User: What chemical problem does this site pose for a binder?

Advisor: The site is a mostly helical surface on an HTH araC/xylS-type domain-containing protein from Bacillota. Hydrophobic side chains lie among charged and polar ones, so a binder has to cover the greasy patches without stranding polar groups away from water. All structures and outcomes here are model predictions, with no experimental test behind them.

User: The binder is a nanobody, and both chains are numbered sequentially.

Target: MRIQDIADELYLNANYLSEIFRQHEGLTITDFILREKVGLTKNLLSYSPYSYSEIAAYLGFSSQSHLGKTFKKHTGMTLKQYRDQFGVREF

Starting nanobody: QVQLQESGGGLVQAGGSLRVSCAASGRGPLLYAMAWFRQAPGKEREFLAAMYFSGITVYGDSVRGRFTISRDYAKNSVDLQLDGLRPEDTAVYYCAALRPLQLRLGEENVAYWGQGTQVTVSS

Here is the predicted structure of the unmutated complex.
Amino acid sequence: MRIQDIADELYLNANYLSEIFRQHEGLTITDFILREKVGLTKNLLSYSPYSYSEIAAYLGFSSQSHLGKTFKKHTGMTLKQYRDQFGVREF
Amino acid sequence: QVQLQESGGGLVQAGGSLRVSCAASGRGPLLYAMAWFRQAPGKEREFLAAMYFSGITVYGDSVRGRFTISRDYAKNSVDLQLDGLRPEDTAVYYCAALRPLQLRLGEENVAYWGQGTQVTVSS
């Protein structure tokens, strides 16, 4: 994930972005976005039938492998482990 | 489609407290960051608070530590605790689901709105 991609989406509302980081000292924009992507990945694994590659593409990861490494770094679990433990079976 | 249903509004005396709740329904729960807004008569809709997927919260300046947003995962709800209420807090309070990966807090980034719940603070 690149800062340019974030800036392009948020440029017109820099005040709102600044407010997040004013209220959360020490949080970088890159870390915030990554944490959000991990949180949404958990929800997609739990509540959607999307494949790992579809999740990676939707959230702007360069590959399923990149998503998987990032997810494991932040959660301690693989994508499969998480879906097996927390996934809804009604797919 | 996500459907949002607010509850918990009502009449309360100045200095009192109230808790408003937003239950999400529909397919694929919790695919959105959640926010609260309010609109007083004759005024523009005002951002109050947001809770992101990571658990990070952001508050509008007008609430100054009086309001607290929280998420109840068991109920699939996002609540706003309203403390130290004043007549100026009288408004319709709206729950909102924010478009994913959008960090703008304005109403232009809202994917779905609730119907609103009235909070009236008497002096």
């Amino acid at each position: 994930m690149r800062i340019q991609d974030i800036a392009d989406e948020l440029y017109l509302n820099a005040n709102y972005l600044s407010e997040i980081f004013r209220q959360h000292e020490g949080l970088t924009i890159t870390d915030f976005i990554l944490r959000e992507k991990v949180g949404l990945t958990k929800n997609l694994l739990s509540y959607s039938p999307y494949s790992y590659s579809e999740i990676a593409a939707y959230l702007g990861f360069s590959s399923q492998s990149h998503l998987g490494k990032t997810f494991k770094k932040h959660t301690g679990m693989t994508l499969k482990q998480y879906r097996d433990q927390f996934g809804v079976r009604e797919f | 489609q996500v459907q949002l249903q607010e509850s918990g509004g009502g009449l309360v005396q100045a200095g009192g407290s109230l808790r408003v709740s937003c239950a999400a329904s529909g397919r694929g729960p919790l695919l959105y960051a959640m926010a609260w807004f309010r609109q007083a008569p004759g005024k523009e809709r005002e951002f109050l608070a947001a809770m992101y997927f990571s658990g990070i919260t952001v508050y509008g300046d007008s609430v100054r530590g009086r309001f607290t947003i929280s998420r109840d995962y068991a109920k699939n709800s996002v609540d706003l605790q309203l403390d130290g209420l004043r007549p100026e807090d009288t408004a319709v309070y709206y729950c909102a689901a924010l478009r994913p990966l959008q960090l703008r807090l304005g109403e232009e980034n809202v994917a779905y709105w609730g119907q609103g719940t009235q909070v009236t603070v008497s002096s």

Each design is compared with the reference, the best so far. What does Y to K at position 52 do?

Advisor: It is expected to hurt. In the nanobody's CDR2, Y52 lies against target I20, F32 and E36, whereas lysine yields no reliable binding pose. A flexible, charged chain probably cannot replace a ring on that partly hydrophobic patch.

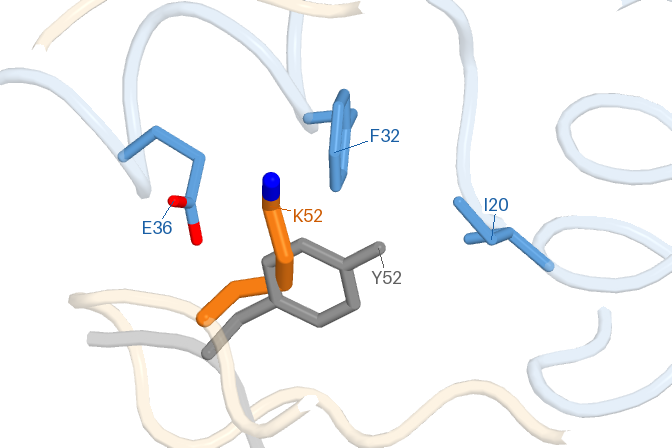
Y to K at position 52 near target I20, F32 and E36, with the old side chain gray, the new one orange and target residues blue. Only one of the repeated predictions is pictured each time, with dashes for its possible hydrogen bonds; only those that persist from model to model count as bonds in the text.

User: And R to N at position 104?

Advisor: The computed effect is neutral. In CDR3, arginine only grazes target L12 and N13, while asparagine rests against N13 and Y16 to no evident benefit. The reference keeps arginine.

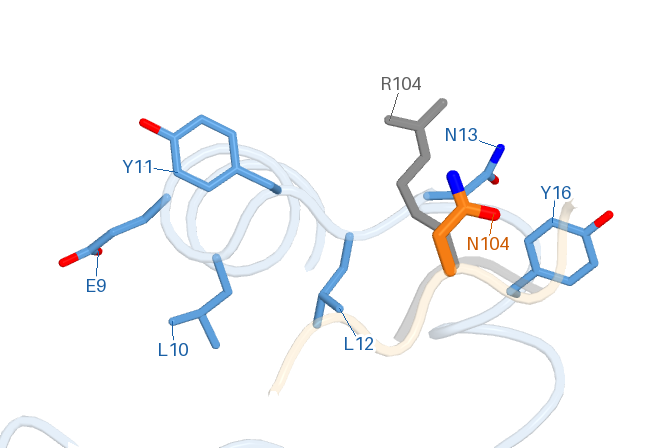
R to N at position 104, near target L12, N13 and Y16.

User: What about A to P at position 33?

Advisor: This substitution is computed to be favorable and enters the reference. The CDR1 alanine has no persistent contact, and proline just brushes target E36. Elsewhere, binder L101 gains contact with E36 and binder L103 with target I29. Proline restricts the backbone, so it may act indirectly by positioning the neighboring loops.

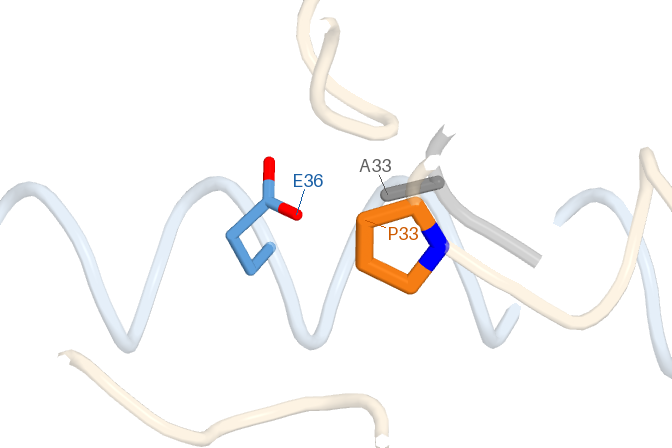
A to P at position 33, near target E36.

User: How does T to I at position 57 fare?

Advisor: The prediction is unfavorable. Both residues make a backbone hydrogen bond from CDR2 to target H24, so the contacts leave the difference unexplained.

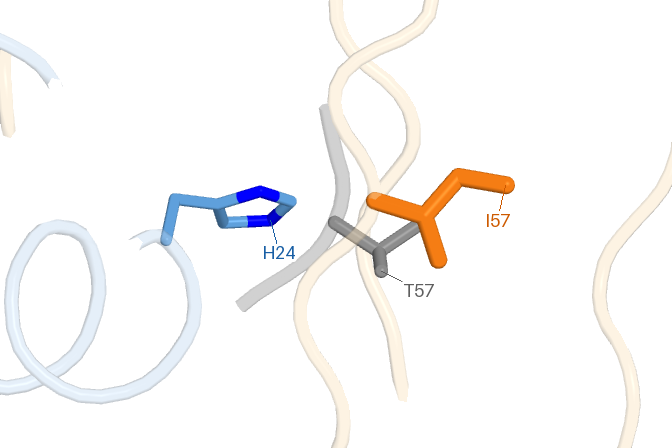
T to I at position 57, near target H24.

User: What happens with L to F at position 101?

Advisor: It is expected to help, and it is carried forward. Leucine in CDR3 touches target E36 and K37, while phenylalanine also reaches L40 and L59, plausibly covering hydrophobic surface that leucine leaves open. Binder Y73 gains contact with target N43, although binder R27 and L103 lose theirs with target Y47 and I33, respectively.

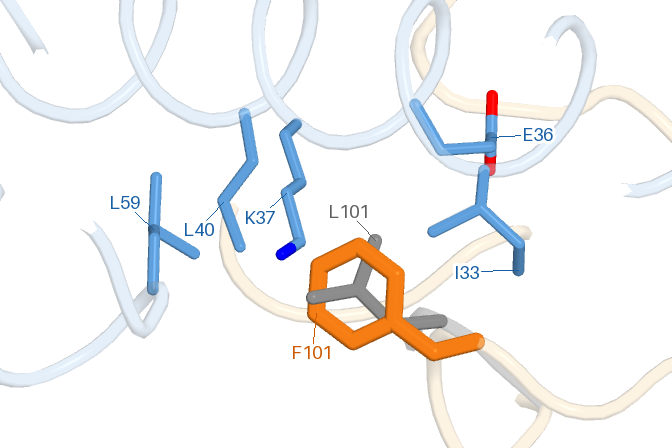
L to F at position 101, among target E36, K37, L40 and L59.

User: What of Y to S at position 52 with R to Y at position 104?

Advisor: Together they are computed to be strongly unfavorable. The reference sets Y52 against target I20, F32 and E36 and R104 against N13, but this design has no dependable pose. Losing the ring at 52 is a likely cause, given the lysine result, though the two substitutions cannot be separated.

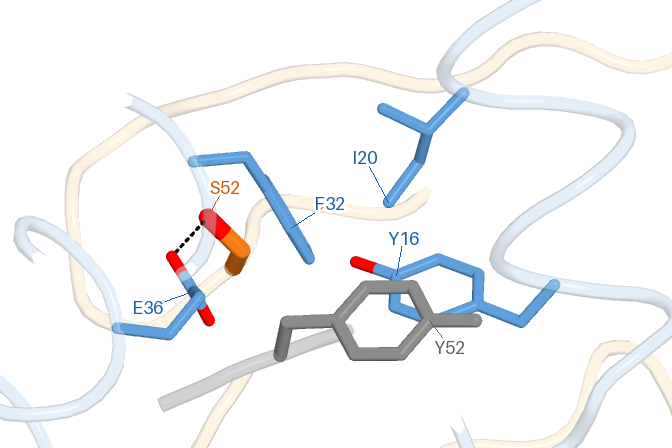
Y to S at position 52, near target I20, F32 and E36.

User: And F to Y at position 101?

Advisor: That is expected to hurt badly. Of phenylalanine's target partners, E36, K37, L40 and L59, tyrosine keeps only K37, and binder Y73 loses target N43. The added hydroxyl may be too polar or too bulky to sit beside the two leucines.

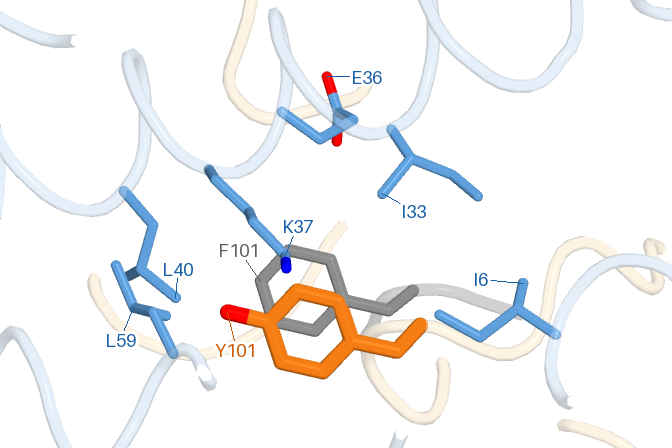
F to Y at position 101, near target E36, K37, L40 and L59.

User: What does R to N at position 104 do in the current reference?

Advisor: It makes little predicted difference. Arginine's contact with target N13 gives way to an asparagine contact with Y16, apparently an even trade, and arginine stays.

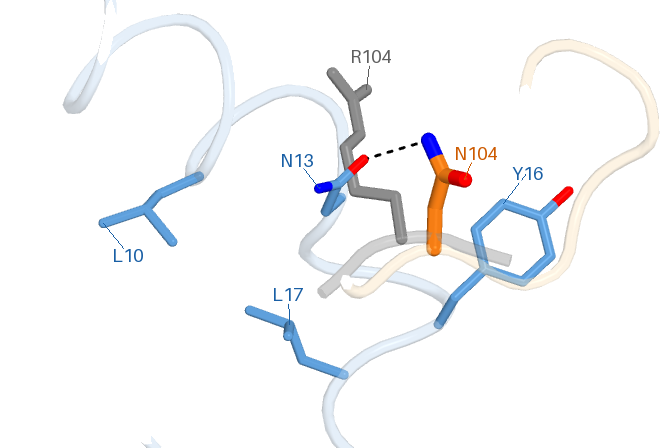
R to N at position 104, near target N13 and Y16.

User: How about R to L at position 27 with S to E at position 54?

Advisor: The pair is computed to be highly unfavorable. In CDR1, position 27 moves from target F91 to Y47. In CDR2, S54 touches target R35 and hydrogen bonds to E36 through both backbone and side chain. Glutamate loses those bonds, though it keeps R35, reaches G39 and forms a salt bridge with K42. Binder L30 and I56 gain contacts with target N43 and R35, respectively, while binder Y73 loses N43. The lost bonds may outweigh these gains, but neither substitution is isolated.

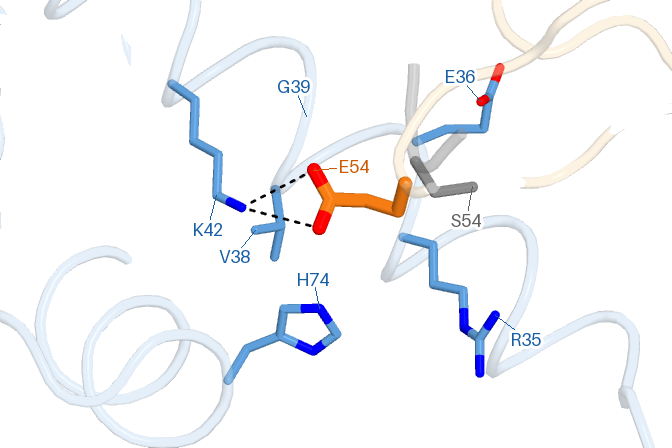
S to E at position 54, near target R35, E36, G39 and K42.

User: And S to T at position 54?

Advisor: It is expected to hurt a great deal. Serine's arrangement against target R35 and E36 gives way to an uncertain pose. Threonine also has a hydroxyl, so its extra methyl group, branching close to the backbone, may disturb the fit.

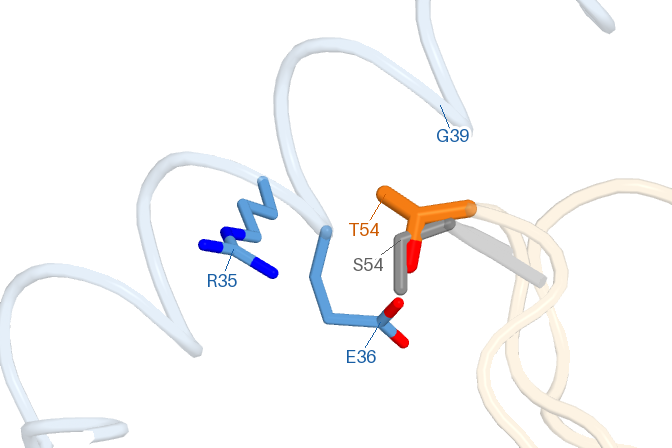
S to T at position 54, laid onto the reference pose near target R35, E36 and G39.

User: What comes of L to I at position 30 with I to L at position 56?

Advisor: The combination is computed to be favorable, and both join the reference. In CDR1, I30 keeps leucine's backbone hydrogen bond to target N43 and its contact with Y47, and now also nestles against N43. In CDR2, L56 retains target H24 and F32 but gives up L27. These isomers differ only in branching, which suggests a better shape match, though neither can be credited alone.

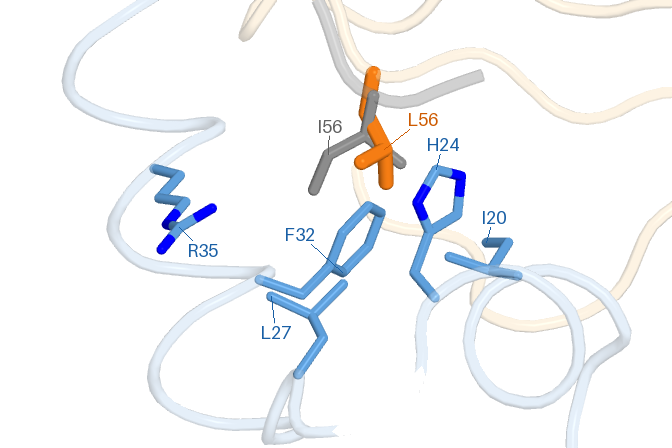
I to L at position 56, near target H24, L27 and F32.

User: With those in place, what does R to N at position 104 do?

Advisor: The prediction is essentially unchanged, so the reference stands. Arginine skims target S18 and asparagine skims N13. Such faint, shifting contacts suggest a position at the edge of the interface.

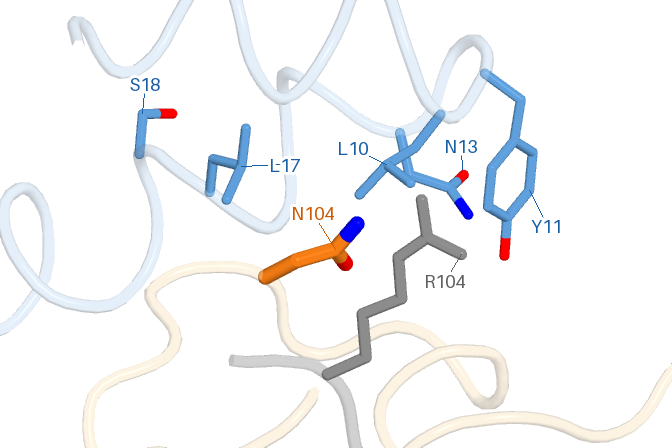
R to N at position 104, near target N13 and S18.

User: And I to L at position 30 with R to F at position 104?

Advisor: This design is expected to hurt. L30 keeps the backbone bond to target N43 and the contact with Y47, but loses the packing against N43. F104 settles on target L17, where arginine only grazed S18, and binder V58 loses target E19. The result fits a preference for isoleucine at 30, but the phenylalanine could equally be responsible.

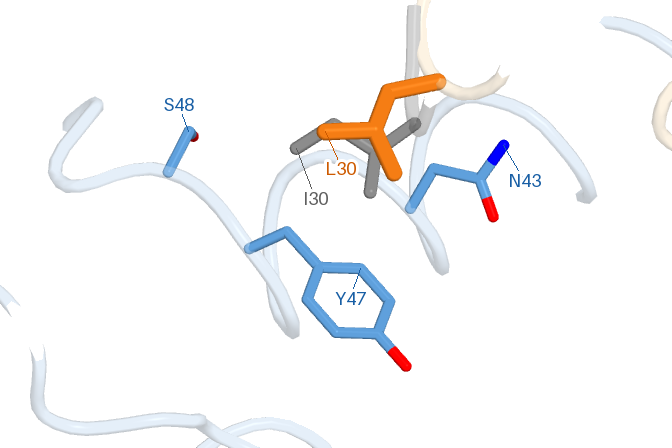
I to L at position 30, near target N43 and Y47.

User: What about L to I at position 56 with Y to N at position 59?

Advisor: Their joint effect is computed to be neutral, and neither is kept. Both isomers at 56 touch target H24 and F32. Position 59, also in CDR2, retains its hydrogen bond to target Q23, a backbone interaction that need not depend on the ring.

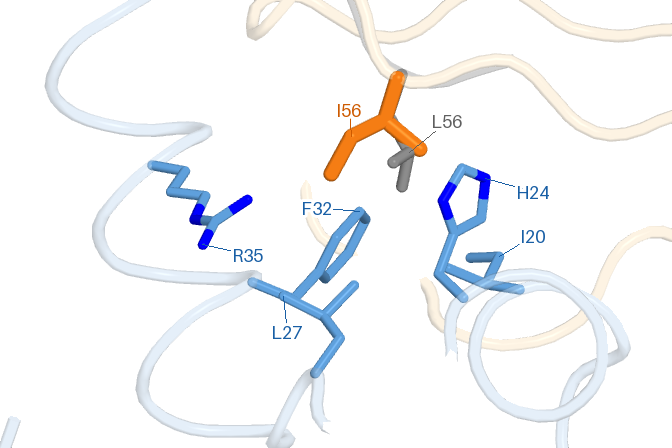
L to I at position 56, near target H24 and F32.

User: How does F to L at position 101 turn out?

Advisor: The computed outcome is strongly unfavorable. Phenylalanine now spans target I33, E36, K37, L40 and L59, while leucine holds only E36 and K37. All three hydrophobic partners are lost, which supports the idea that the ring's reach matters.

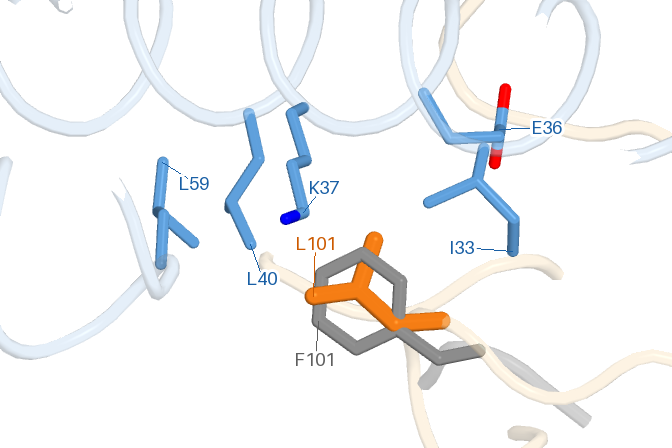
F to L at position 101, near target I33, E36, K37, L40 and L59.

User: And P to A at position 29?

Advisor: It is expected neither to help nor to hurt. In this reference, the CDR1 proline has no lasting target contact, and alanine makes none either. Proline remains.

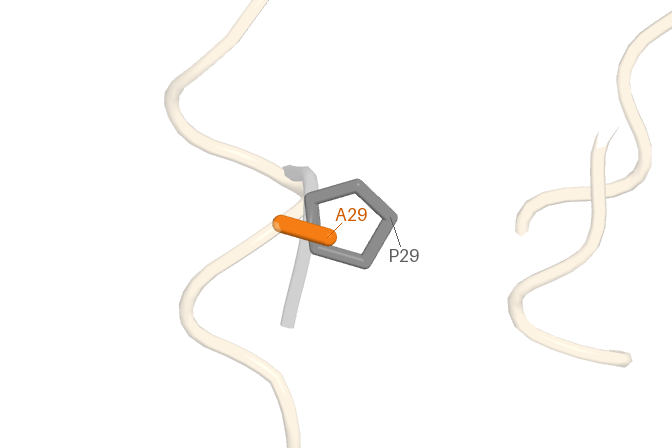
P to A at position 29, with no target residue close enough to draw.

User: What does S to Y at position 54 do?

Advisor: It is computed to be unfavorable. Tyrosine keeps the contact with target R35 and the backbone bond to E36, and adds V38, but serine's side-chain bond to E36 disappears. That loss probably costs more than the ring gains. Tyrosine is predicted to hurt less than threonine did, so bulk alone does not explain this position.

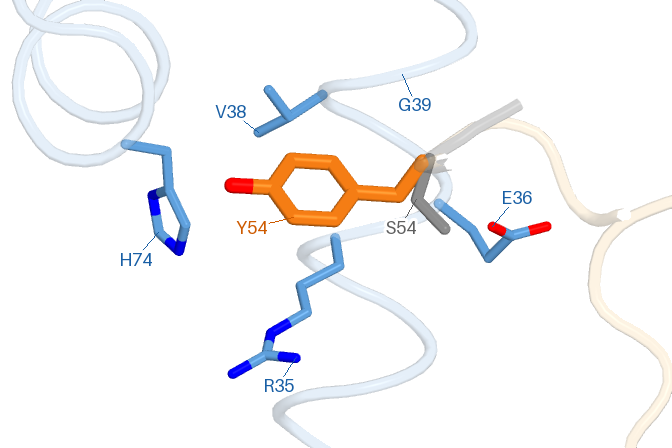
S to Y at position 54, near target R35, E36 and V38.

User: And P to Y at position 33?

Advisor: A large unfavorable effect is predicted. Proline lightly touches target E36, while tyrosine leaves no trustworthy pose. The ring may crowd the interface or unsettle the adjoining loops.

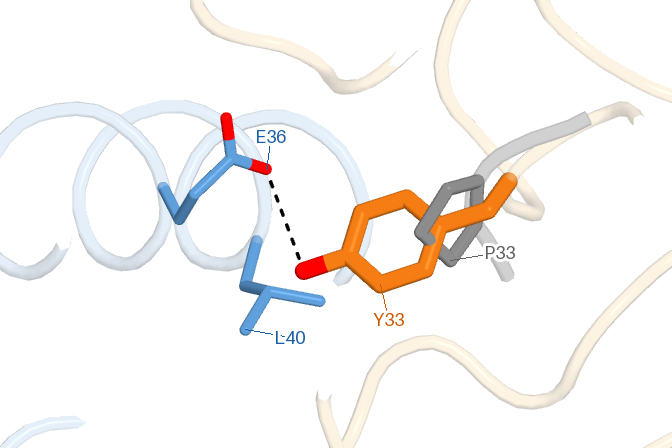
P to Y at position 33, near target E36 and L40.

User: Which design is best overall?

Advisor: The one combining L to I at position 30, A to P at position 33, I to L at position 56 and L to F at position 101. It is computed to be far more favorable than the start, with a confidently modelled interface.

Final nanobody: QVQLQESGGGLVQAGGSLRVSCAASGRGPILYPMAWFRQAPGKEREFLAAMYFSGLTVYGDSVRGRFTISRDYAKNSVDLQLDGLRPEDTAVYYCAALRPFQLRLGEENVAYWGQGTQVTVSS

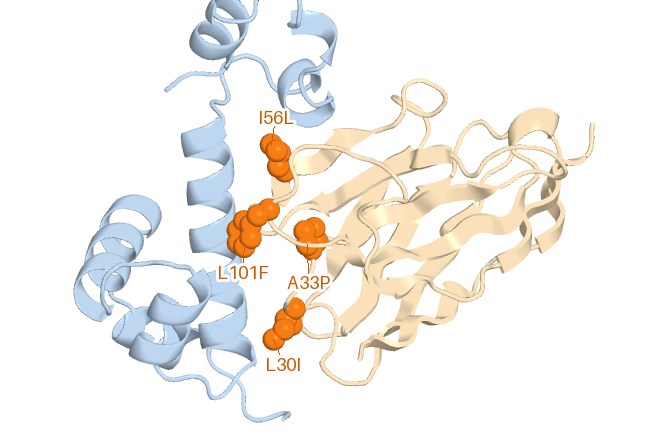
The final complex, with the target pale blue, the binder pale orange and side chains that differ from the start as orange spheres.

User: So what does this target want from a binder?

Advisor: The predictions favor two well-fitted rings: binder Y52 against target I20, F32 and E36, and binder F101 across target I33, E36, K37, L40 and L59. Target E36 is central, also taking hydrogen bonds from binder S54 and the backbone of F53. Serine is preferred at 54, with its short, unbranched reach to that carboxylate, and proline at 33, perhaps for loop shape.

Around this core, the models favor the aliphatic pair of binder I30, on target N43 and Y47, and binder L56, on target H24 and F32. Binder T57 and Y59 add backbone bonds to target H24 and Q23. Binder positions 29 and 104 tolerate alanine and asparagine, respectively.

The predictions argue against lysine at 52, leucine or tyrosine at 101, threonine or tyrosine at 54, isoleucine at 57 and tyrosine at 33. Serine at 52 and glutamate at 54 are also suspect, though each appears only alongside another substitution.